# Nanobody mutants against Stage V sporulation protein G

Target, Stage V sporulation protein G from Clostridium: MEITNIKIIKNESILKNTNLKGFAAITIDGEFVVNGIRIIEGKRGIFLDFPSRKNKVGRYINVAFPISNEARKKIEDAVMKVYNDKKE

Starting nanobody (numbered sequentially, not by an antibody scheme): QLQLVESGGGLVQPGGSLRLSCEASGFTLSNYFNYWYRQAPGKQRELVAFIFDPGDILYADSVKGRFTISRDNAKNTVYLQMNSLRPEDTAIYYCVTWLPGRRTEEDYWGKGTPVTVSS

Structure prediction before any mutation:
């Protein structure tokens, strides 16, 4: 699995007191896009919140996410490299 | 054929309102990141508003509370409602969509619609 493209839109607001730092989309193997990844500031640093959808009982369920530690680290490292290279 | 067509720009007095529209052809807007950028004379382009899903919206600080981005998926159209317009909002407004794997340049830009806020 190769991360072949990363798009990031940073939240540049200085007026917001929000944990939302931006949005990411990744392209896997040049063939498959995962949109709507949120970039969130947590107490232990920035993390990725993968896409979710509200089910019929009102609970949010992730619909696209890495299932192995290796895939998760690969995605997180790739996104964070691009995020840190962009001007805040 | 891929197309983004902006409309709704024009001349308006300070305090007035305009609604910009951007209709897409050849692809489904809701699959991609959609944004409005603007460029004033002598300035760099700046992000005005971003939408992916109705809850995934960002605004530039300079327009927050005055501008609203929205999308009508049935019409494949993204909108920018601009209220309480100020002379500093004068710019060419561009509809932009990120289209991975569809083009050499992945951000696809409309031709722009000019907005002038002046007495």
């Amino acid at each position: 699995m190769e991360i072949t493209n990363i798009k990031i839109i940073k939240n540049e607001s200085i007026l917001k007191n929000t944990n939302l730092k931006g949005f990411a989309a990744i392209t896997i193997d040049g063939e498959f896009v995962v949109n709507g990844i949120r970039i969130i500031e947590g107490k232990r640093g920035i993390f990725l919140d993968f896409p979710s959808r509200k089910n019929k009982v009102g609970r949010y369920i992730n619909v696209a996410f890495p299932i192995s530690n290796e895939a998760r680290k690969k995605i997180e490292d790739a996104v964070m490299k691009v995020y840190n290279d962009k001007k805040e | 054929q891929l197309q983004l067509v902006e409309s709704g720009g024009g001349l308006v007095q300070p305090g007035g309102s305009l609604r910009l529209s951007c209709e897409a052809s050849g692809f489904t807007l809701s699959n991609y990141f959609n944004y409005w950028y603007r460029q004033a004379p002598g300035k760099q382009r700046e992000l005005v508003a971003f939408i992916f899903d109705p809850g995934d919206i960002l605004y530039a600080d300079s327009v927050k509370g005055r501008f609203t981005i929205s999308r009508d998926n049935a019409k494949n159209t993204v909108y920018l409602q601009m209220n309480s317009l100020r002379p500093e909002d004068t710019a060419i407004y561009y509809c932009v969509t990120w289209l991975p794997g569809r083009r050499t340049e992945e951000d696809y830009w409309g031709k722009g619609t000019p907005v002038t806020v002046s007495s």

All structures and binding effects described here were predicted computationally, not measured.

## Mutant 1: Y35F, E106I

Computed binding went down relative to the starting nanobody, which remained the current lead. In CDR1, F35 still rested against target I9 but lacked the hydroxyl that had hydrogen-bonded to target K7. In CDR3, I106 gave up a hydrogen bond to target N5, and W98 lost contact with target V33. Either mutation could have caused the decline.

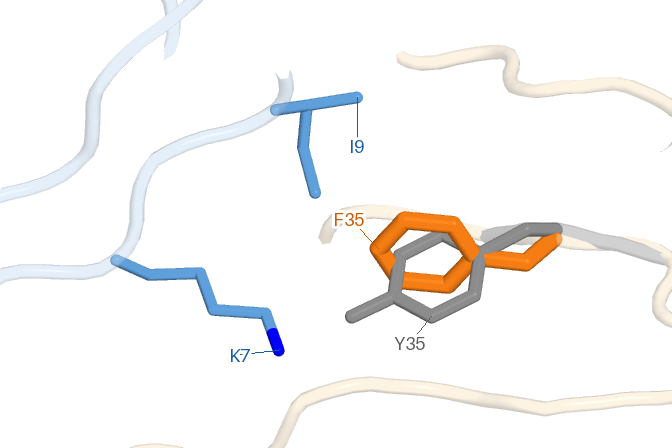
Y35F beside target K7 and I9, with the old side chain gray, the new one orange and target residues blue. Throughout, dashed lines are the polar contacts of just the one model drawn; the description keeps to bonds found in a majority of the models.

## Mutant 2: N31V, F33V, Y35W, F50I

This set was predicted to destabilize the complex severely, and no reliable binding geometry emerged. In the lead, F33 of CDR1 and F50 of CDR2 together covered target I9, F23, A24 and A25. Replacing both rings with smaller, branched side chains may have left that hydrophobic patch poorly covered, though N31V and Y35W could also have contributed.

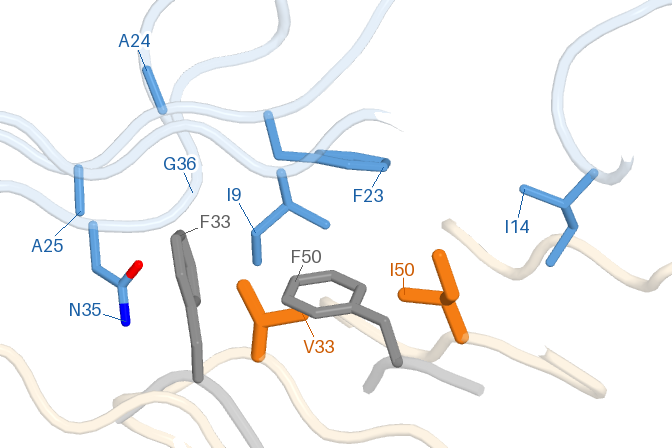
F33V and F50I with target residues including I9, F23, A24 and A25.

## Mutant 3: F33W

Computed binding stayed about level, so the lead was unchanged. W33 kept the phenylalanine's contacts, extended to target I8 and F23, and hydrogen-bonded to target N35. Binder L47 and L58 also met target I9. However, hydrogen bonds from the binder's N31 backbone to target N35 and from binder Y35 to target K7 disappeared, perhaps cancelling the gains.

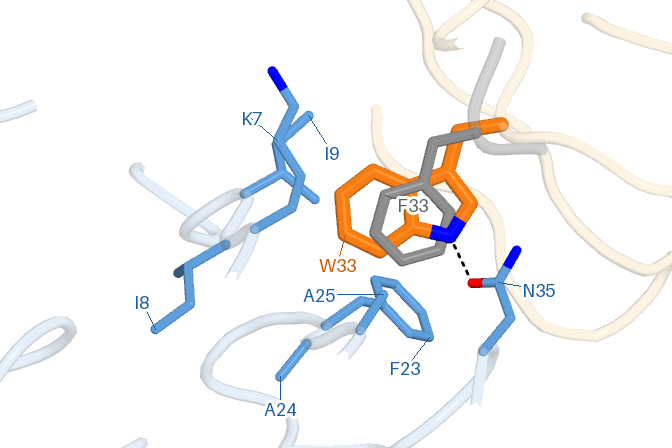
F33W among target K7, I8, I9, F23, A24, A25 and N35.

## Mutant 4: W98E

With this single CDR3 mutation, computed binding went down sharply. W98 had lain against target K7, A25 and V33, whereas the mutant could not be placed with confidence. Although glutamate might seem a natural partner for lysine, the site apparently needed a broad nonpolar surface more than another charge.

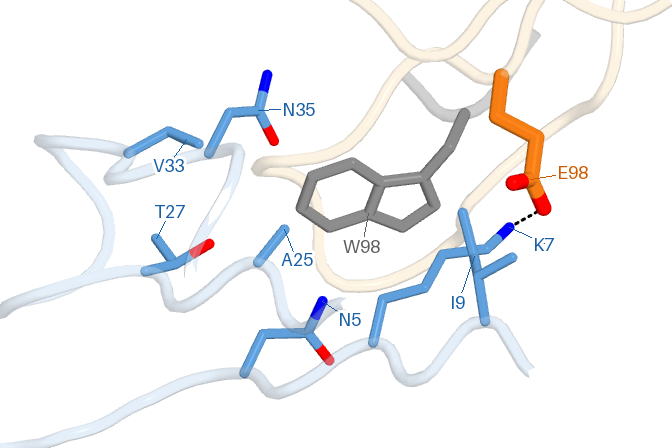
W98E with surrounding target residues, including K7, A25 and V33.

## Mutant 5: Y32R, F50V, L58V, D107S

Together these mutations were predicted to destabilize the complex greatly, leaving its arrangement uncertain. Binder F50 and L58 had both touched target F23, D107 had formed a salt bridge with target K7, and Y32 had only grazed target N35. Reduced hydrophobic coverage and loss of the charge pair were plausible causes, but neither was isolated.

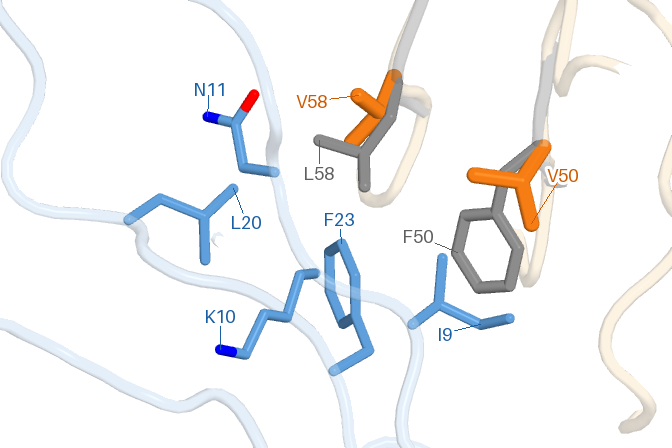
L58V and F50V, overlaid on the earlier design's pose, near target I9, N11 and F23.

## Mutant 6: D107K

Computed binding fell steeply on reversing this CDR3 charge. The mutation removed the salt bridge to target K7 and would have put a second positive charge beside it. Attraction probably became repulsion, although there was no dependable model of the mutant complex to show it.

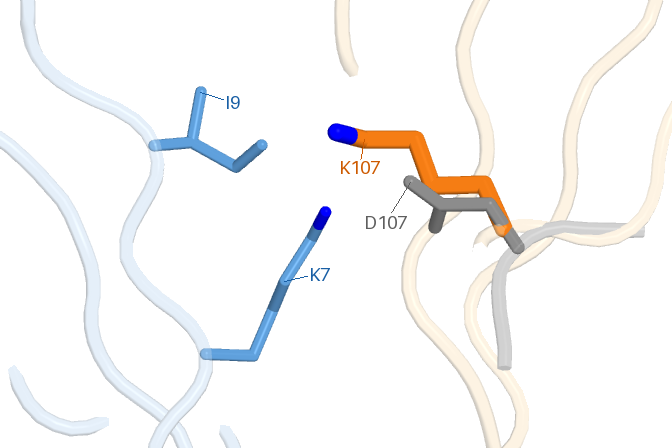
D107K, overlaid on the earlier design's pose, near target K7 and I9.

## Mutant 7: E106K

This charge reversal left computed binding essentially unchanged, and the starting nanobody stayed the lead. K106 lost the hydrogen bond to target N5, but neighboring binder E105 formed one instead. That handover may explain why position 106 was more forgiving than 107.

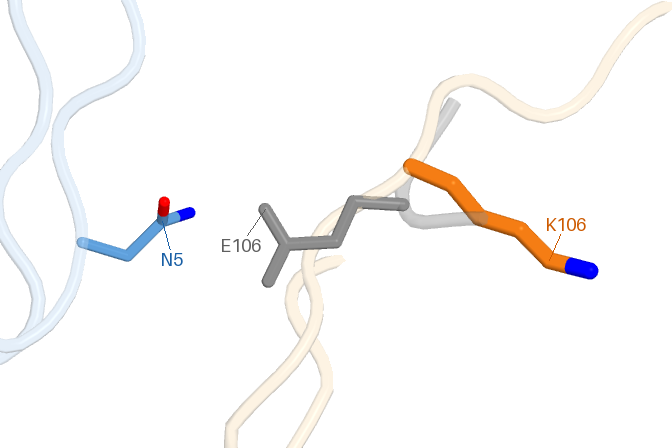
E106K near target N5.

## Mutant 8: F33W, D56H, E105S, E106G

The combination was predicted to stabilize the complex and became the current lead. W33 again spread over the hydrophobic patch and bonded to target N35, with the same nearby gains and losses as in mutant 3. In CDR2, H56 traded aspartate's salt bridge with target R38 for packing against target G36 and R38 and a hydrogen bond to the G36 backbone, while still touching target F23. The backbone of binder G55 also bonded to target R38.

In CDR3, S105 only brushed target N5, G106 made no lasting contact, and W98 lost target V33. Since F33W alone had been neutral, the fit around H56 was a plausible source of the gain, possibly in cooperation with the other mutations.

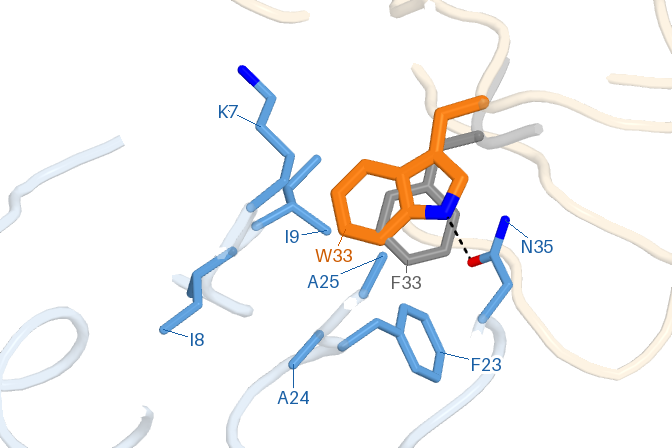
F33W in the combined mutant, with target residues including K7, I9, F23 and N35.

## Mutant 9: G55D, H56N

Computed binding went down, and the pair was not kept. N56 touched target F23 and hydrogen-bonded to target R38, but lost histidine's packing on G36 and R38 and its bond to the G36 backbone. D55 scarcely reached target R38, and the backbone hydrogen bond there was gone. Losing the flat histidine ring may have loosened this loop, though the two effects were not separated.

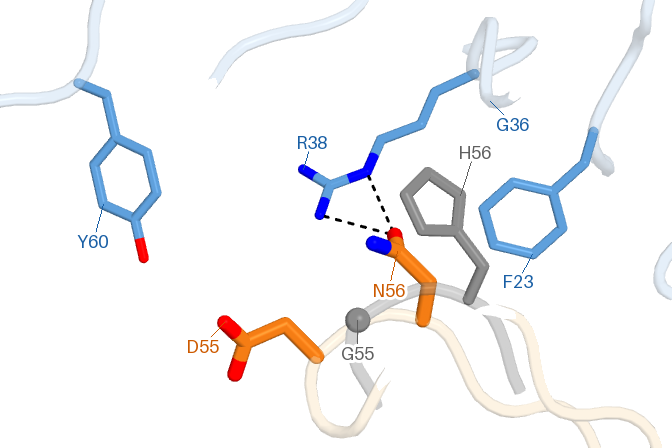
H56N and G55D with target F23, G36, R38 and Y60.

## Mutant 10: L29S, G55R

Computed binding went up, making this mutant the current lead. R55 retained the backbone hydrogen bond to target R38, while also bonding to the backbone of target S52 and lying against target Y60. It did so despite bringing a positive charge close to R38. Binder position 29 had no persistent target contact before or after, but an indirect contribution from L29S could not be excluded.

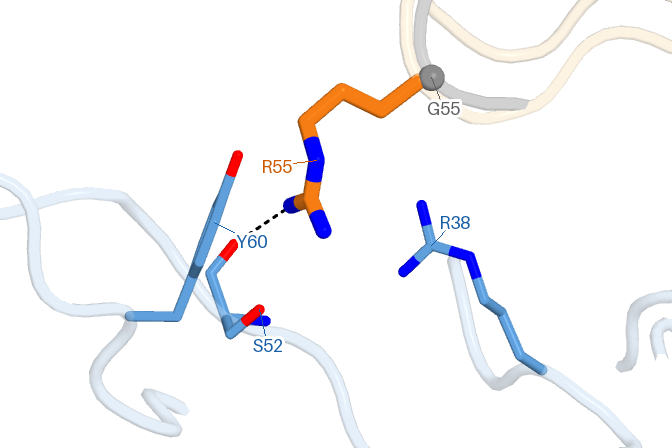
G55R with target R38, S52 and Y60.

## Mutant 11: R55D

Aspartate was predicted to leave the complex about as stable, so R55 stayed. D55 kept the backbone bond to target R38 but lost the contacts with target S52 and Y60. Relief of charge repulsion may have offset that loss, or those contacts may have mattered little.

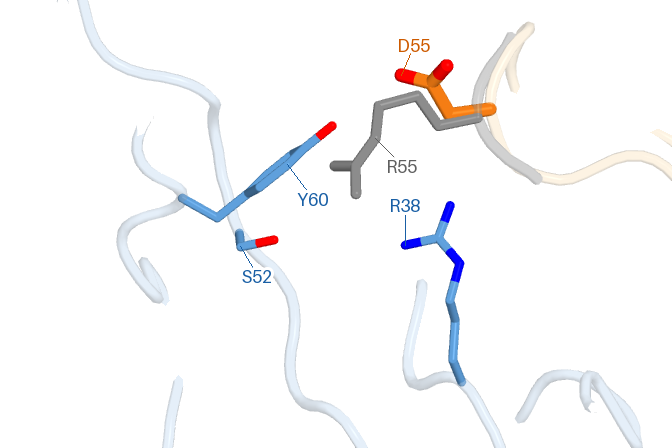
R55D with target R38, S52 and Y60.

## Mutant 12: Y35S

Computed binding hardly moved, and the lead kept Y35. The tyrosine had packed against target I9, which serine only skimmed. With its hydrogen bond to target K7 already absent and binder W33 and F50 also covering I9, the ring appeared dispensable in this background.

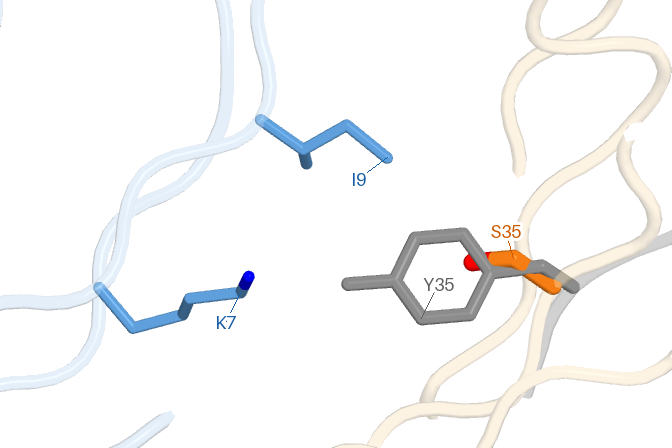
Y35S near target K7 and I9.

## Mutant 13: Y32R

On its own, this CDR1 mutation was predicted to stabilize the complex, and it joined the current lead. Neither tyrosine nor arginine held a steady target contact, so direct interactions did not explain the result. Binder R55 gained another hydrogen bond to target S52, suggesting an indirect effect. Y32R had also been part of mutant 5, a reminder that a poor combination can contain a mutation that is useful elsewhere.

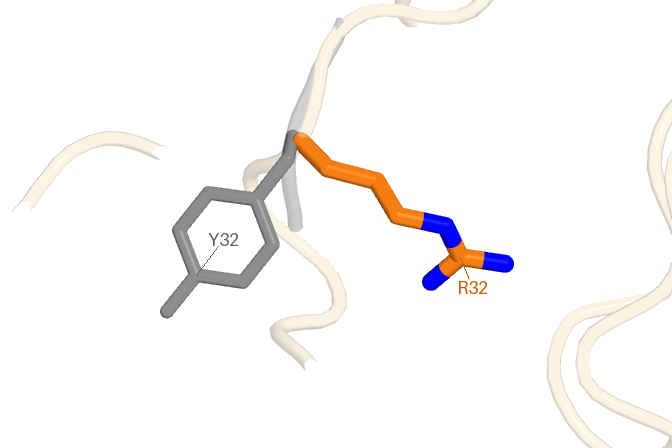
Y32R, with no target residue close enough to be drawn.

## Mutant 14: W33L

Computed binding went far down. L33 touched only target K7, giving up target I8, I9, F23, A24 and A25 and the hydrogen bond to N35. Binder R55 also lost a bond to target S52, and renewed contact between binder Y35 and target K7 did not compensate. Leucine was hydrophobic but seemingly too small to span the patch.

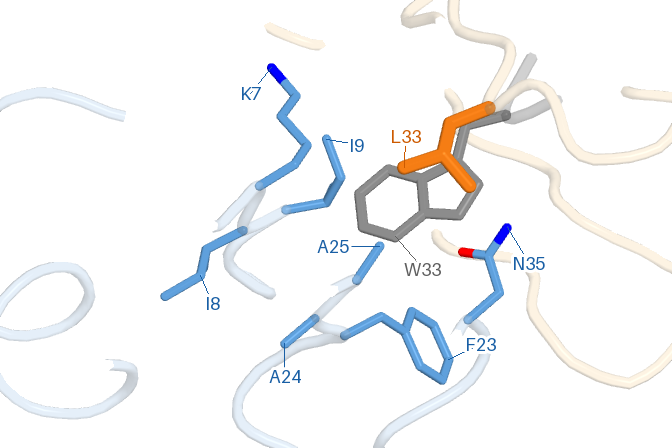
W33L among target K7, I8, I9, F23, A24, A25 and N35.

## Mutant 15: F50L, H56E

These CDR2 mutations were predicted to destabilize the complex strongly. L50 still met target I9 and F23. E56 formed a salt bridge with target R38 but lost all of histidine's packing and its bond to target G36. Binder R55 also lost its backbone bond to R38, and W33 no longer reached target I8. A charge pair apparently could not replace the close fit, although F50L may have shared responsibility.

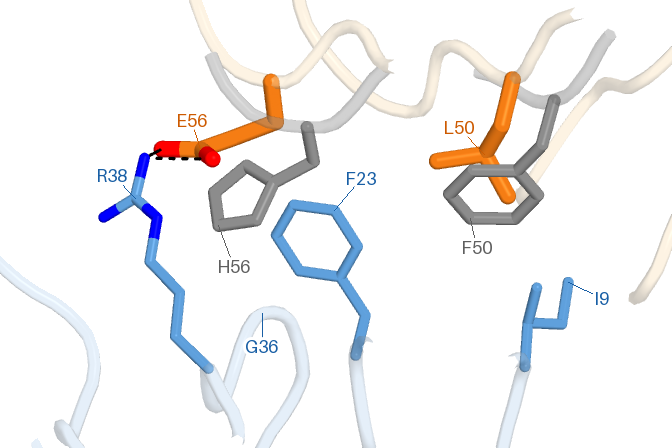
H56E and F50L with target I9, F23, G36 and R38.

## Mutant 16: R55G, H56K, P100V, T104R

Computed binding declined with this set, and the lead stood. G55 kept the backbone bond to target R38 but lost target S52 and Y60. K56 preserved the packing, yet lacked the bond to target G36 and placed a positive charge near R38. In CDR3, V100 touched target V33 as proline had, and position 104 remained without a steady contact. The CDR2 mutations therefore seemed the likelier cause.

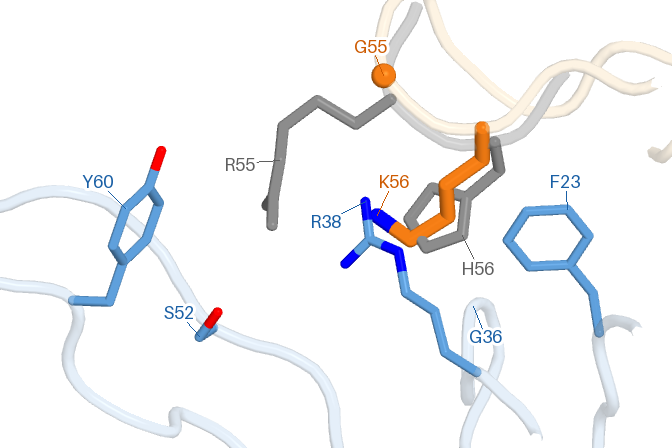
H56K and R55G with target F23, G36, R38, S52 and Y60.

## The resulting design

Mutant 13 was the best overall, with computed binding far above that of the starting nanobody. It carried L29S, Y32R, F33W, G55R, D56H, E105S and E106G.

Final sequence: QLQLVESGGGLVQPGGSLRLSCEASGFTSSNRWNYWYRQAPGKQRELVAFIFDPRHILYADSVKGRFTISRDNAKNTVYLQMNSLRPEDTAIYYCVTWLPGRRTSGDYWGKGTPVTVSS

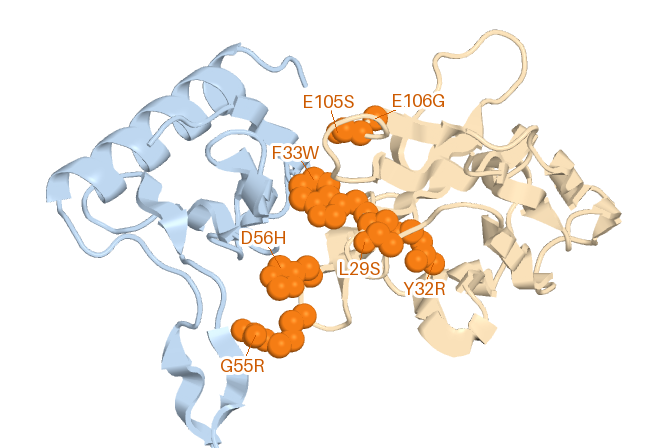
The final complex, with the target pale blue, the binder pale orange and side chains that differ from the start as orange spheres.

## What the predictions favored

The predictions favored broad aromatic coverage of the target's strands: binder W33 and F50 over the patch around target I9 and F23, supported by L58, and W98 against target K7 and A25. They also favored an acidic residue at binder position 107 to pair with target K7.

Beside target G36 and R38, the best designs carried H56, which combined ring packing with a hydrogen bond, although this position was never mutated alone. Binder position 55 accepted either charge when its backbone bond to R38 survived, and R32 helped without a steady contact. Position 106 was tolerant, as was 35 in a W33 background. The final model also paired binder F52 with target N35 and G36, framework D61 and K64 with the target's S13 loop, and binder R102 with target E31, but these positions went untested.

The changes to avoid, according to the predictions, were a smaller aliphatic side chain at binder position 33, an acid at 98 and a positive charge at 107. Combinations that shrank F50 or replaced H56 also lowered computed binding, even when they added a salt bridge.